# Shaping a minibinder against a helix-turn-helix protein

The target is a helix-turn-helix domain-containing protein, possibly represented here by a single domain. Its site spans an N-terminal loop, the following helix and a nearby strand, with hydrophobic side chains bordered by charged ones.

Target sequence: MQVVISEDAIKKAVQQEYFNKKEASNFLGISMQTFKTWREKYGIHYQSVDGMVLFAKKDLQKFMEDHRK

Starting binder, a three-helix design of 78 residues: SSVSELKREVERLYERVFRMISSKSPKSLFRSLKKSFEEKFKEASSEEEKKIVVQRFIRILKSIDRLARAEKAASHHQ

The predicted pose of the binder on its target:
Amino acid sequence: MQVVISEDAIKKAVQQEYFNKKEASNFLGISMQTFKTWREKYGIHYQSVDGMVLFAKKDLQKFMEDHRK
Amino acid sequence: SSVSELKREVERLYERVFRMISSKSPKSLFRSLKKSFEEKFKEASSEEEKKIVVQRFIRILKSIDRLARAEKAASHHQ
């Protein structure tokens, strides 16, 4: 008997490493509108996967560390 | 591990996971994920950044396998 990989398993695995736009704004403690402004101003790194815009959690953590001062 | 060794591990894990996908929609999503990884790997400017990108993808590939097994175990509880 073999394991069959579902779309849901792929999405859940991706979610362990990435935030979507809303999750990213929540993580940073800002509104979606402010996040859009910060993306333009600071050039926040993202990836596109199957039309989804994703932000690596470690990239956002480093962004916060770099901008605390 | 070197970036080259990690990249070879990605290739092996990708093939293993891909063989376990039987339908079009998950295959398409999985191919998009691989394409995104290749783009980030190419964009990375240093060996350390390349390692970060590769290690992240390895974690994702391993997680897909674990989550699929958990889903199967749940579906066998009638």

All structures and binding effects described here come from a structure prediction model, not from experiments. Each mutant is compared with the reference, the best design so far, which is initially the starting binder. Substituted residues always belong to the binder.

## Met20→Leu, Ser32→Lys, Ser63→Thr

Problem: Met20 packs against target Ile5 and shares a backbone hydrogen bond with it, Ser32 touches target Asp50, and Ser63 meets target Ala13 and Gln16. What do these substitutions do?

Solution: They are predicted to weaken binding greatly. Lys32 gains a salt bridge to target Asp50 and Thr63 keeps its partners, but Leu20 lacks the backbone bond, which may loosen the hold on the target's loop.

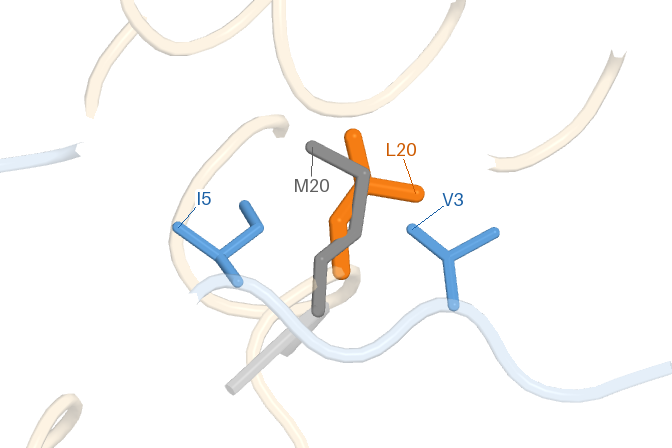
Met20→Leu beside target Val3 and Ile5, with the old side chain gray, the new one orange and target residues blue. Dashes in these pictures mark polar contacts in a single prediction; the text follows the consensus of the predictions, so the two can differ.

## Arg56→Met, Ser63→Thr, Leu67→Tyr, Glu71→Arg

Problem: On the third helix, Arg56 touches target Glu17 and Tyr18, Ser63 and Leu67 share target Ala13, and Glu71 hydrogen-bonds to target Ser6. How does the remodelled helix fare?

Solution: It is far inferior by the score, and the model cannot place the binder reliably. Tyrosine may be too bulky against the target's helix, though no substitution is tested alone.

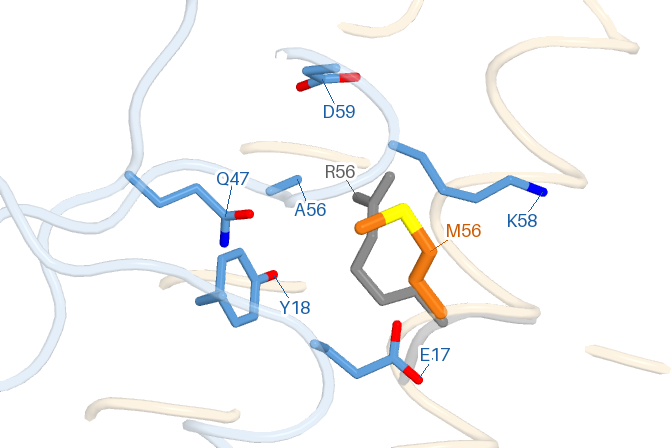
Arg56→Met, overlaid on the reference pose, near target Glu17 and Tyr18.

## Met20→Leu, Ser36→Gly, Ser63→Thr

Problem: Met20 holds target Ile5, while Ser36 and Ser63 hydrogen-bond to target Gln47 and Gln16, respectively. What happens when glycine accompanies the leucine and threonine?

Solution: Binding is predicted to weaken. Gly36 loses the bond to target Gln47, Leu20 again lacks its backbone bond, and binder Leu67 leaves target Lys12 and Ala13. These scattered losses suggest a looser fit.

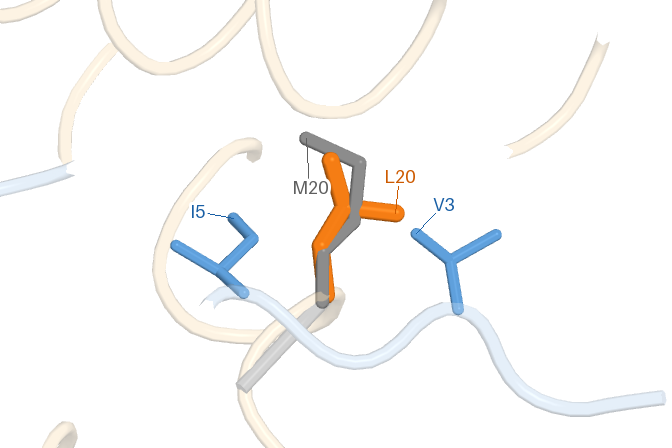
Met20→Leu with target Val3 and Ile5.

## Leu33→Phe, Arg69→Ala, Glu71→Trp

Problem: Leu33 sits against target Val14 and Val49, Arg69 touches target Val3, and Glu71 bonds to target Ser6. Do two aromatics and an alanine suit these places?

Solution: The mutant is far inferior by the score, with no dependable binding arrangement. Phenylalanine could crowd the two valines, but that is conjecture.

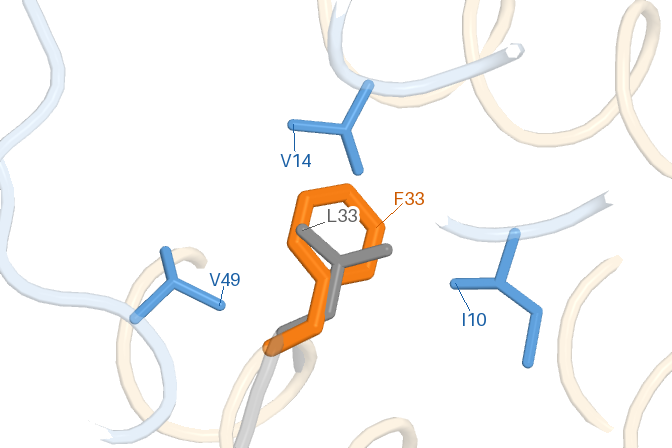
Leu33→Phe, overlaid on the reference pose, among target Ile10, Val14 and Val49.

## Met20→Leu, Ser25→Pro, Arg56→Trp, Ile64→Glu

Problem: Met20 contacts target Ile5, Ser25 bonds to target Glu7, Arg56 meets target Glu17 and Tyr18, and Ile64 covers target Ile5, Ile10 and Ala13. Which way does binding move?

Solution: It is predicted to weaken sharply, and the binder's placement becomes uncertain. Glu64 is a plausible cause, since burying a charge against hydrophobic side chains is costly.

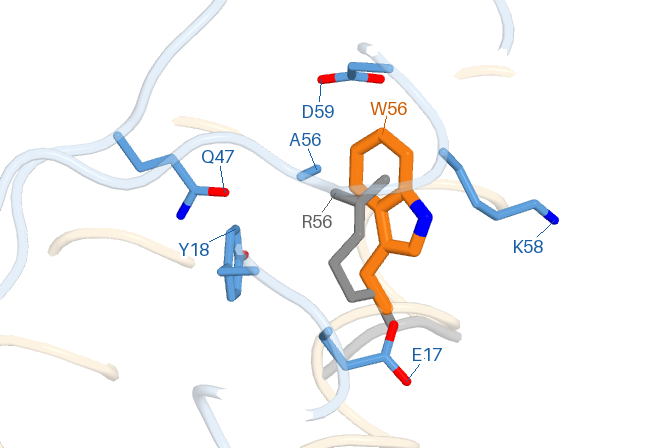
Arg56→Trp, overlaid on the reference pose, near target Glu17 and Tyr18.

## Val17→Tyr, Pro26→His, Ile64→Tyr, His76→Phe

Problem: Val17 and Ile64 both rest on target Ile5, Pro26 meets target Ser6 and Glu7, and His76 grazes target Met1. What do larger side chains bring?

Solution: The result is much inferior by the score and yields no trustworthy complex. Two tyrosines may overfill the space around target Ile5.

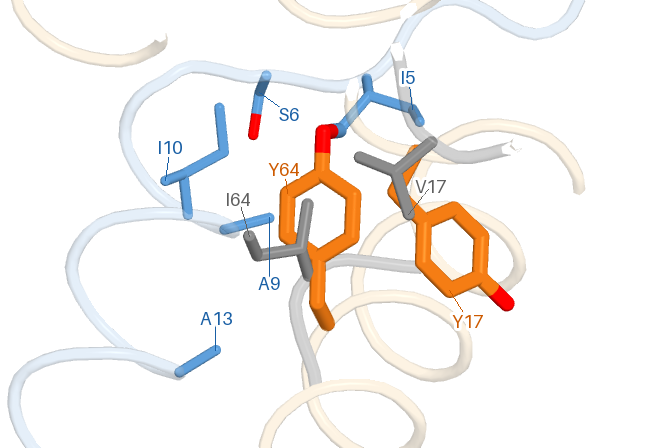
Ile64→Tyr and Val17→Tyr around target Ile5, Ile10 and Ala13.

## Phe30→Met, Arg56→Glu, Leu67→Lys, Lys72→Arg

Problem: Phe30 brushes target Ile10, Arg56 touches target Glu17 and Tyr18, Leu67 covers target Ala9, Lys12 and Ala13, and Lys72 holds the target's N-terminus. How is the new charge pattern received?

Solution: It is predicted to weaken binding greatly, leaving the docking unresolved. Lys67 would put a positive charge beside target Lys12 and two alanines, a likely mismatch.

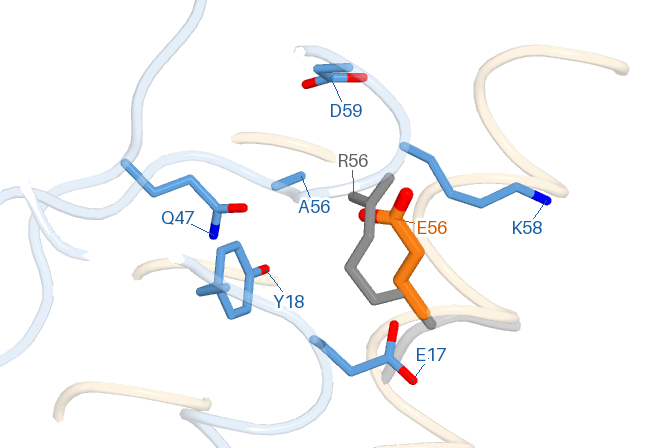
Arg56→Glu, overlaid on the reference pose, near target Glu17, Lys58 and Asp59.

## Phe37→Pro, Arg56→Val, Lys72→Ala

Problem: Phe37 just reaches target Gln47, Arg56 lies against target Glu17 and Tyr18, and Lys72 contacts target Met1, Gln2 and Val3. What follows from smaller side chains?

Solution: By the score, the mutant is far inferior, and its contacts cannot be read reliably. Proline lacks a backbone amide hydrogen and may disrupt the binder's second helix.

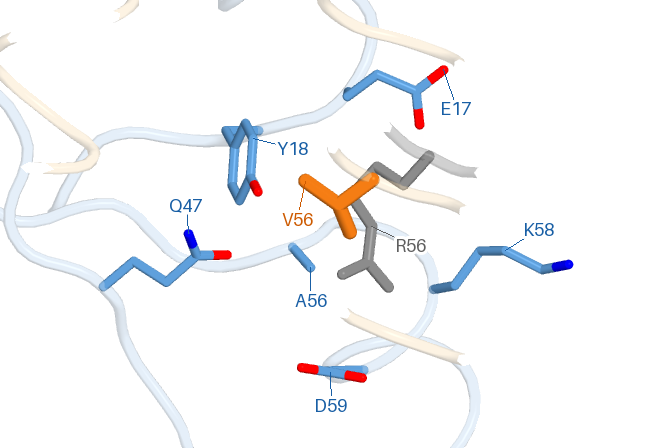
Arg56→Val, overlaid on the reference pose, near target Glu17 and Tyr18.

## Leu29→Tyr, Ser36→Tyr, Glu71→Trp

Problem: Leu29 nestles among target Glu7, Ile10, Lys11 and Asp50, while Ser36 and Glu71 bond to target Gln47 and Ser6, respectively. How do aromatic rings compare?

Solution: They are predicted to weaken binding severely. No clear pose emerges, perhaps because the added bulk keeps the helices from seating.

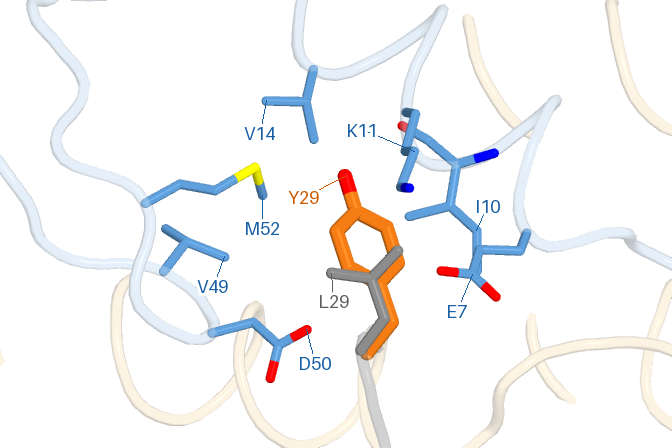
Leu29→Tyr, overlaid on the reference pose, among target Ile10, Lys11 and Asp50.

## Lys40→Leu, Arg56→Leu, His76→Phe

Problem: Lys40 touches target Gln47, Arg56 meets target Glu17 and Tyr18, and His76 skims target Met1. What does a more hydrophobic rim do?

Solution: It proves far inferior by the score, with no settled placement. Leucines may suit these largely polar neighbours poorly, although no contacts are available to confirm it.

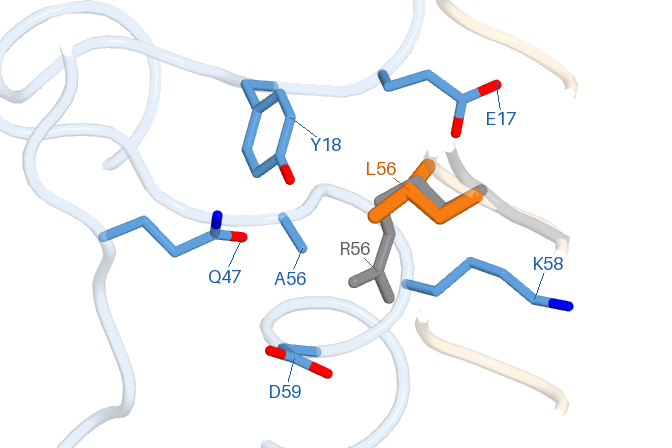
Arg56→Leu, overlaid on the reference pose, near target Glu17, Tyr18 and Gln47.

## Leu29→Lys, Lys40→Arg, Arg59→Gln

Problem: Leu29's partners include target Ile10 and Lys11, Lys40 touches target Gln47, and Arg59 forms a salt bridge with target Glu17. What comes of moving positive charge around?

Solution: Predicted binding weakens greatly, and the complex is poorly defined. Lys29 may be repelled by target Lys11, and neutral Gln59 cannot form the salt bridge.

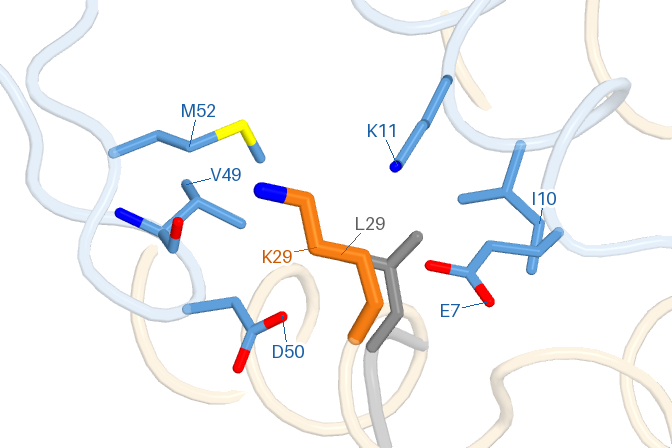
Leu29→Lys, overlaid on the reference pose, among target Glu7, Ile10 and Lys11.

## Leu29→Phe, Lys40→Phe, Lys72→Glu

Problem: Leu29 lies between the target's helix and its Asp50, Lys40 touches target Gln47, and Lys72 holds target Met1, Gln2 and Val3. How do two phenylalanines and a charge reversal perform?

Solution: They are far inferior by the score. Phe29 adds target Val49 and Met52 and Phe40 keeps its partner, but Glu72 retains only target Val3, and binder Met20 releases target Ile5. Losses along the loop may outweigh the added packing.

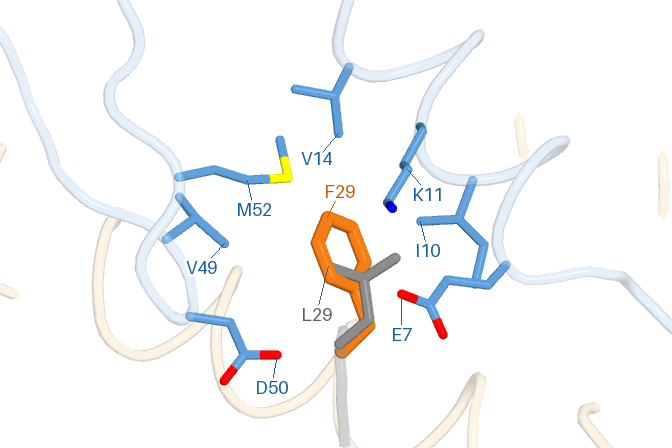
Leu29→Phe among target Ile10, Val49 and Met52.

## Ser36→Trp, Arg56→Lys, Ile64→Leu

Problem: Ser36 bonds to target Gln47, Arg56 touches target Glu17 and Tyr18, and Ile64 covers target Ile5, Ile10 and Ala13. What do one large and two conservative substitutions yield?

Solution: They are predicted to weaken binding. Trp36 spreads over target Tyr18, Gln47 and Val49, and Lys56 keeps its partners. However, Leu64 loses target Ile5, and binder Met20 moves its backbone bond from target Ile5 to Val3, suggesting that the loop slips.

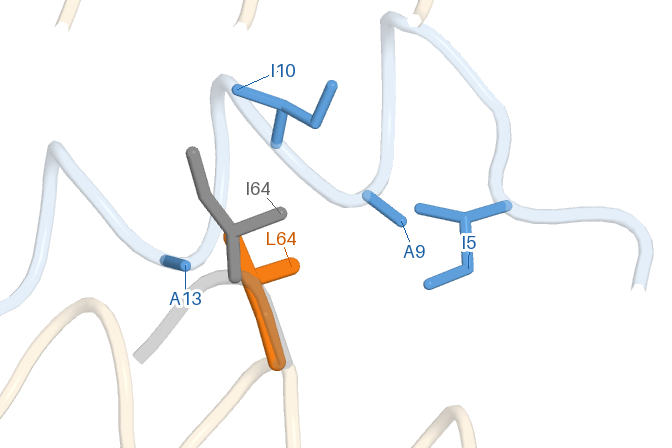
Ile64→Leu beside target Ile5, Ile10 and Ala13.

## Met20→Leu, Pro26→Ala, Ser63→Thr, Leu67→Ile

Problem: Met20 holds target Ile5, Pro26 touches target Ser6 and Glu7, Ser63 meets target Ala13 and Gln16, and Leu67 covers target Ala9, Lys12 and Ala13. How does this combination compare?

Solution: It is predicted to strengthen binding, and all four substitutions pass into the new reference. Leu20 keeps the backbone bond to target Ile5 this time, and Ile67 keeps leucine's partners. Ala26 retains only target Glu7, and Thr63 only target Ala13.

No added contact explains the gain. Since Leu20 and Thr63 also occur together in inferior mutants, the accompanying substitutions seem to matter.

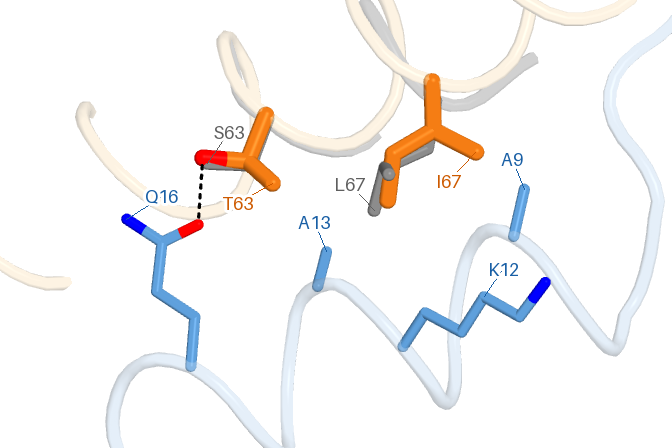
Leu67→Ile and Ser63→Thr against target Ala9, Lys12, Ala13 and Gln16.

## Leu20→Phe, Ser22→Ala, Leu29→Phe

Problem: Leu20 holds target Ile5, loop residue Ser22 grazes target Val4 and Ile5, and Leu29 touches target Ile10, Lys11 and Asp50. What does extra hydrophobic surface do?

Solution: Predicted binding is about unchanged, so the reference stays. Phe20 keeps the backbone bond and adds target Gln2, while Phe29 adds target Val14, Val49 and Met52. Binder Ser32 loses its bond to the backbone of target Asp50, possibly offsetting these gains.

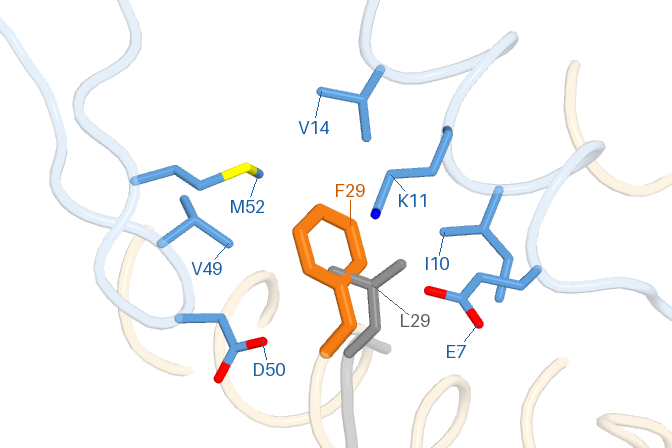
Leu29→Phe among target Val14, Val49 and Met52.

## Leu33→Pro, Arg66→Lys, Arg69→Lys

Problem: Leu33 rests on target Val14 and Val49, Arg66 bonds to target Gln16, and Arg69 brushes target Val3. How do a proline and two lysines fare?

Solution: The mutant is far inferior by the score and cannot be docked with confidence. Proline probably distorts the second helix while removing leucine's packing.

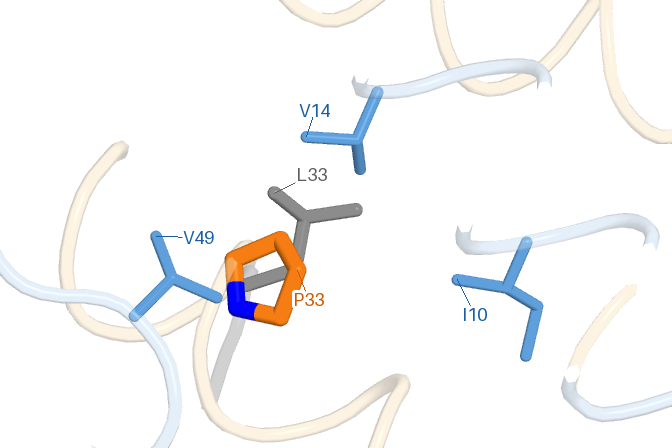
Leu33→Pro, overlaid on the reference pose, beside target Val14 and Val49.

## Arg56→Gln, Ile64→Met, Arg66→Val, Glu71→Gln

Problem: Arg56 touches target Glu17 and Tyr18, Ile64 covers target Ile5, Ile10 and Ala13, Arg66 bonds to target Gln16, and Glu71 sits near the like-charged target Asp8. What do neutral replacements do?

Solution: They are predicted to weaken binding greatly. Gln71 hydrogen-bonds to target Asp8, but Gln56 has no lasting partner and Met64 loses target Ala13. Val66 now meets target Leu54, which suggests the binder has shifted.

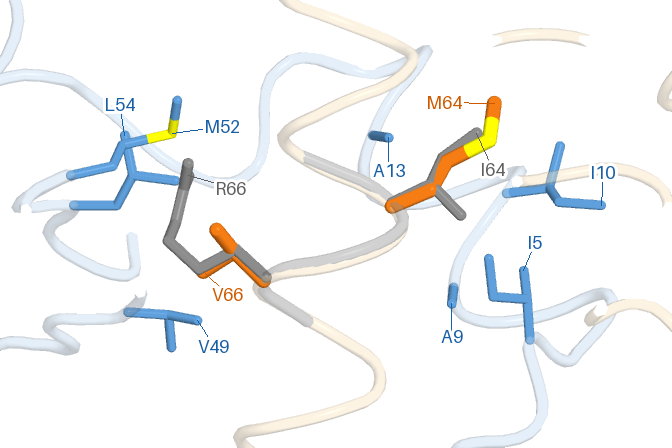
Ile64→Met and Arg66→Val, with the old binder overlaid on the new pose, near target Ile5, Ile10 and Leu54.

## Arg56→Asp, Ile60→Leu, Lys72→Ala

Problem: Arg56 and Ile60 both touch target Glu17 and Tyr18, while Lys72 now rests on target Met1 and bonds to its backbone. What results from a charge reversal, an isomer swap and a shortened side chain?

Solution: The mutant is superior by the score and becomes the reference, carrying all three forward. Leu60 packs against target Ala13, Val14 and Tyr18, Ala72 touches target Met1 and Val3, and binder Ser36 gains a bond to the backbone of target Ser48.

Leucine's reach into the hydrophobic patch may help, but its effect is not isolated. Asp56 lies near the like-charged target Asp59, so its contacts show no obvious benefit.

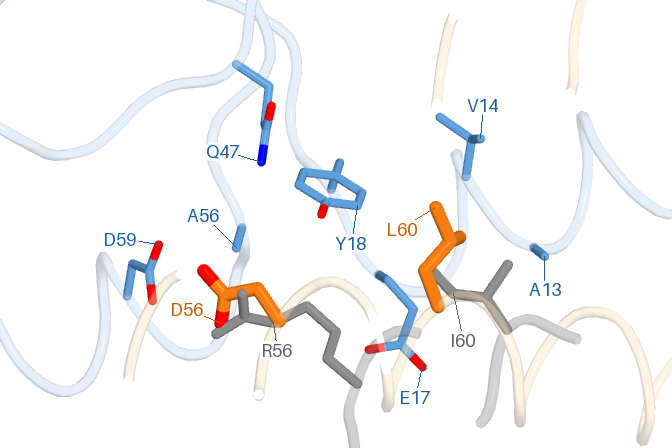
Ile60→Leu and Arg56→Asp near target Ala13, Val14, Tyr18 and Asp59.

## Ser36→Gln, Leu60→Ile, His76→Tyr

Problem: Ser36 bonds to target Gln47 and Ser48, Leu60 covers target Ala13, Val14 and Tyr18, and His76 touches target Met1. What happens when isoleucine returns alongside two larger residues?

Solution: Binding is predicted to weaken sharply, with no reliable pose, and the reference stands. Glutamine may be too long for serine's bonds, and isoleucine may undo leucine's packing.

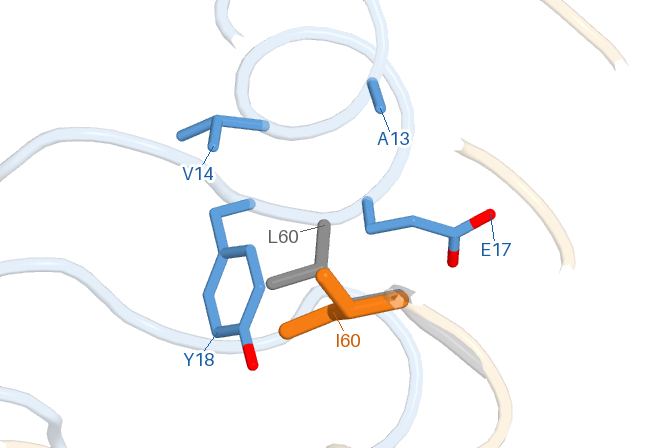
Leu60→Ile, overlaid on the reference pose, beside target Ala13, Val14 and Tyr18.

## What this target wants from a binder

The best design combines Met20→Leu, Pro26→Ala, Arg56→Asp, Ile60→Leu, Ser63→Thr, Leu67→Ile and Lys72→Ala. It is far superior to the start by the score, and its interface is predicted with confidence.

Final sequence: SSVSELKREVERLYERVFRLISSKSAKSLFRSLKKSFEEKFKEASSEEEKKIVVQDFIRLLKTIDRIARAEAAASHHQ

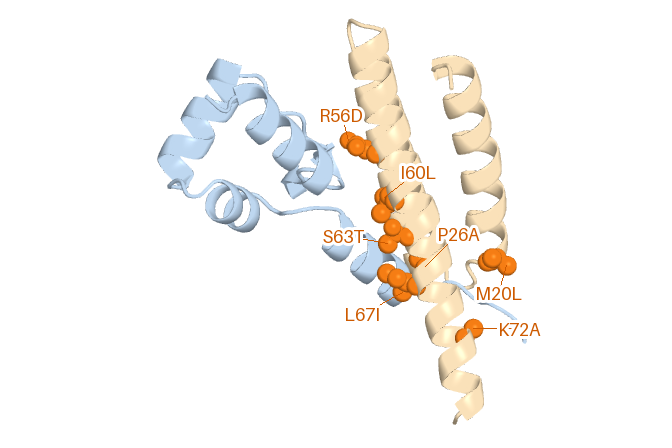
The final complex, with the target pale blue, the binder pale orange and side chains that differ from the start as orange spheres.

The predictions favor a hydrophobic enclosure of target Ile5 by binder Val17, Leu20, Ile21, Ile64 and Ala68, secured by a backbone hydrogen bond from position 20. They also favor medium-sized aliphatic residues along the target's helix: binder Leu29 on target Ile10, Leu33 on target Val14 and Val49, Leu60 on target Val14 and Tyr18, and Ile67 on target Ala9 and Ala13. Phenylalanine can be tolerated at binder positions 20 and 29, without a predicted gain.

At the rim, the favored design uses small polar groups. Binder Ser25, Ser32 and Ser36 bond to target Glu7, Asp50 and Gln47, respectively, while binder Thr63 and the salt-bridging Arg59 engage target Glu17.

Because every mutant combines substitutions, the cautions are inferences. The predictions disfavor designs with proline at binder position 33 or 37, charge at 29, 64 or 67, or bulky side chains at 36 or 64. Extra packing elsewhere does not appear to compensate for a loosened hold on target Ile5.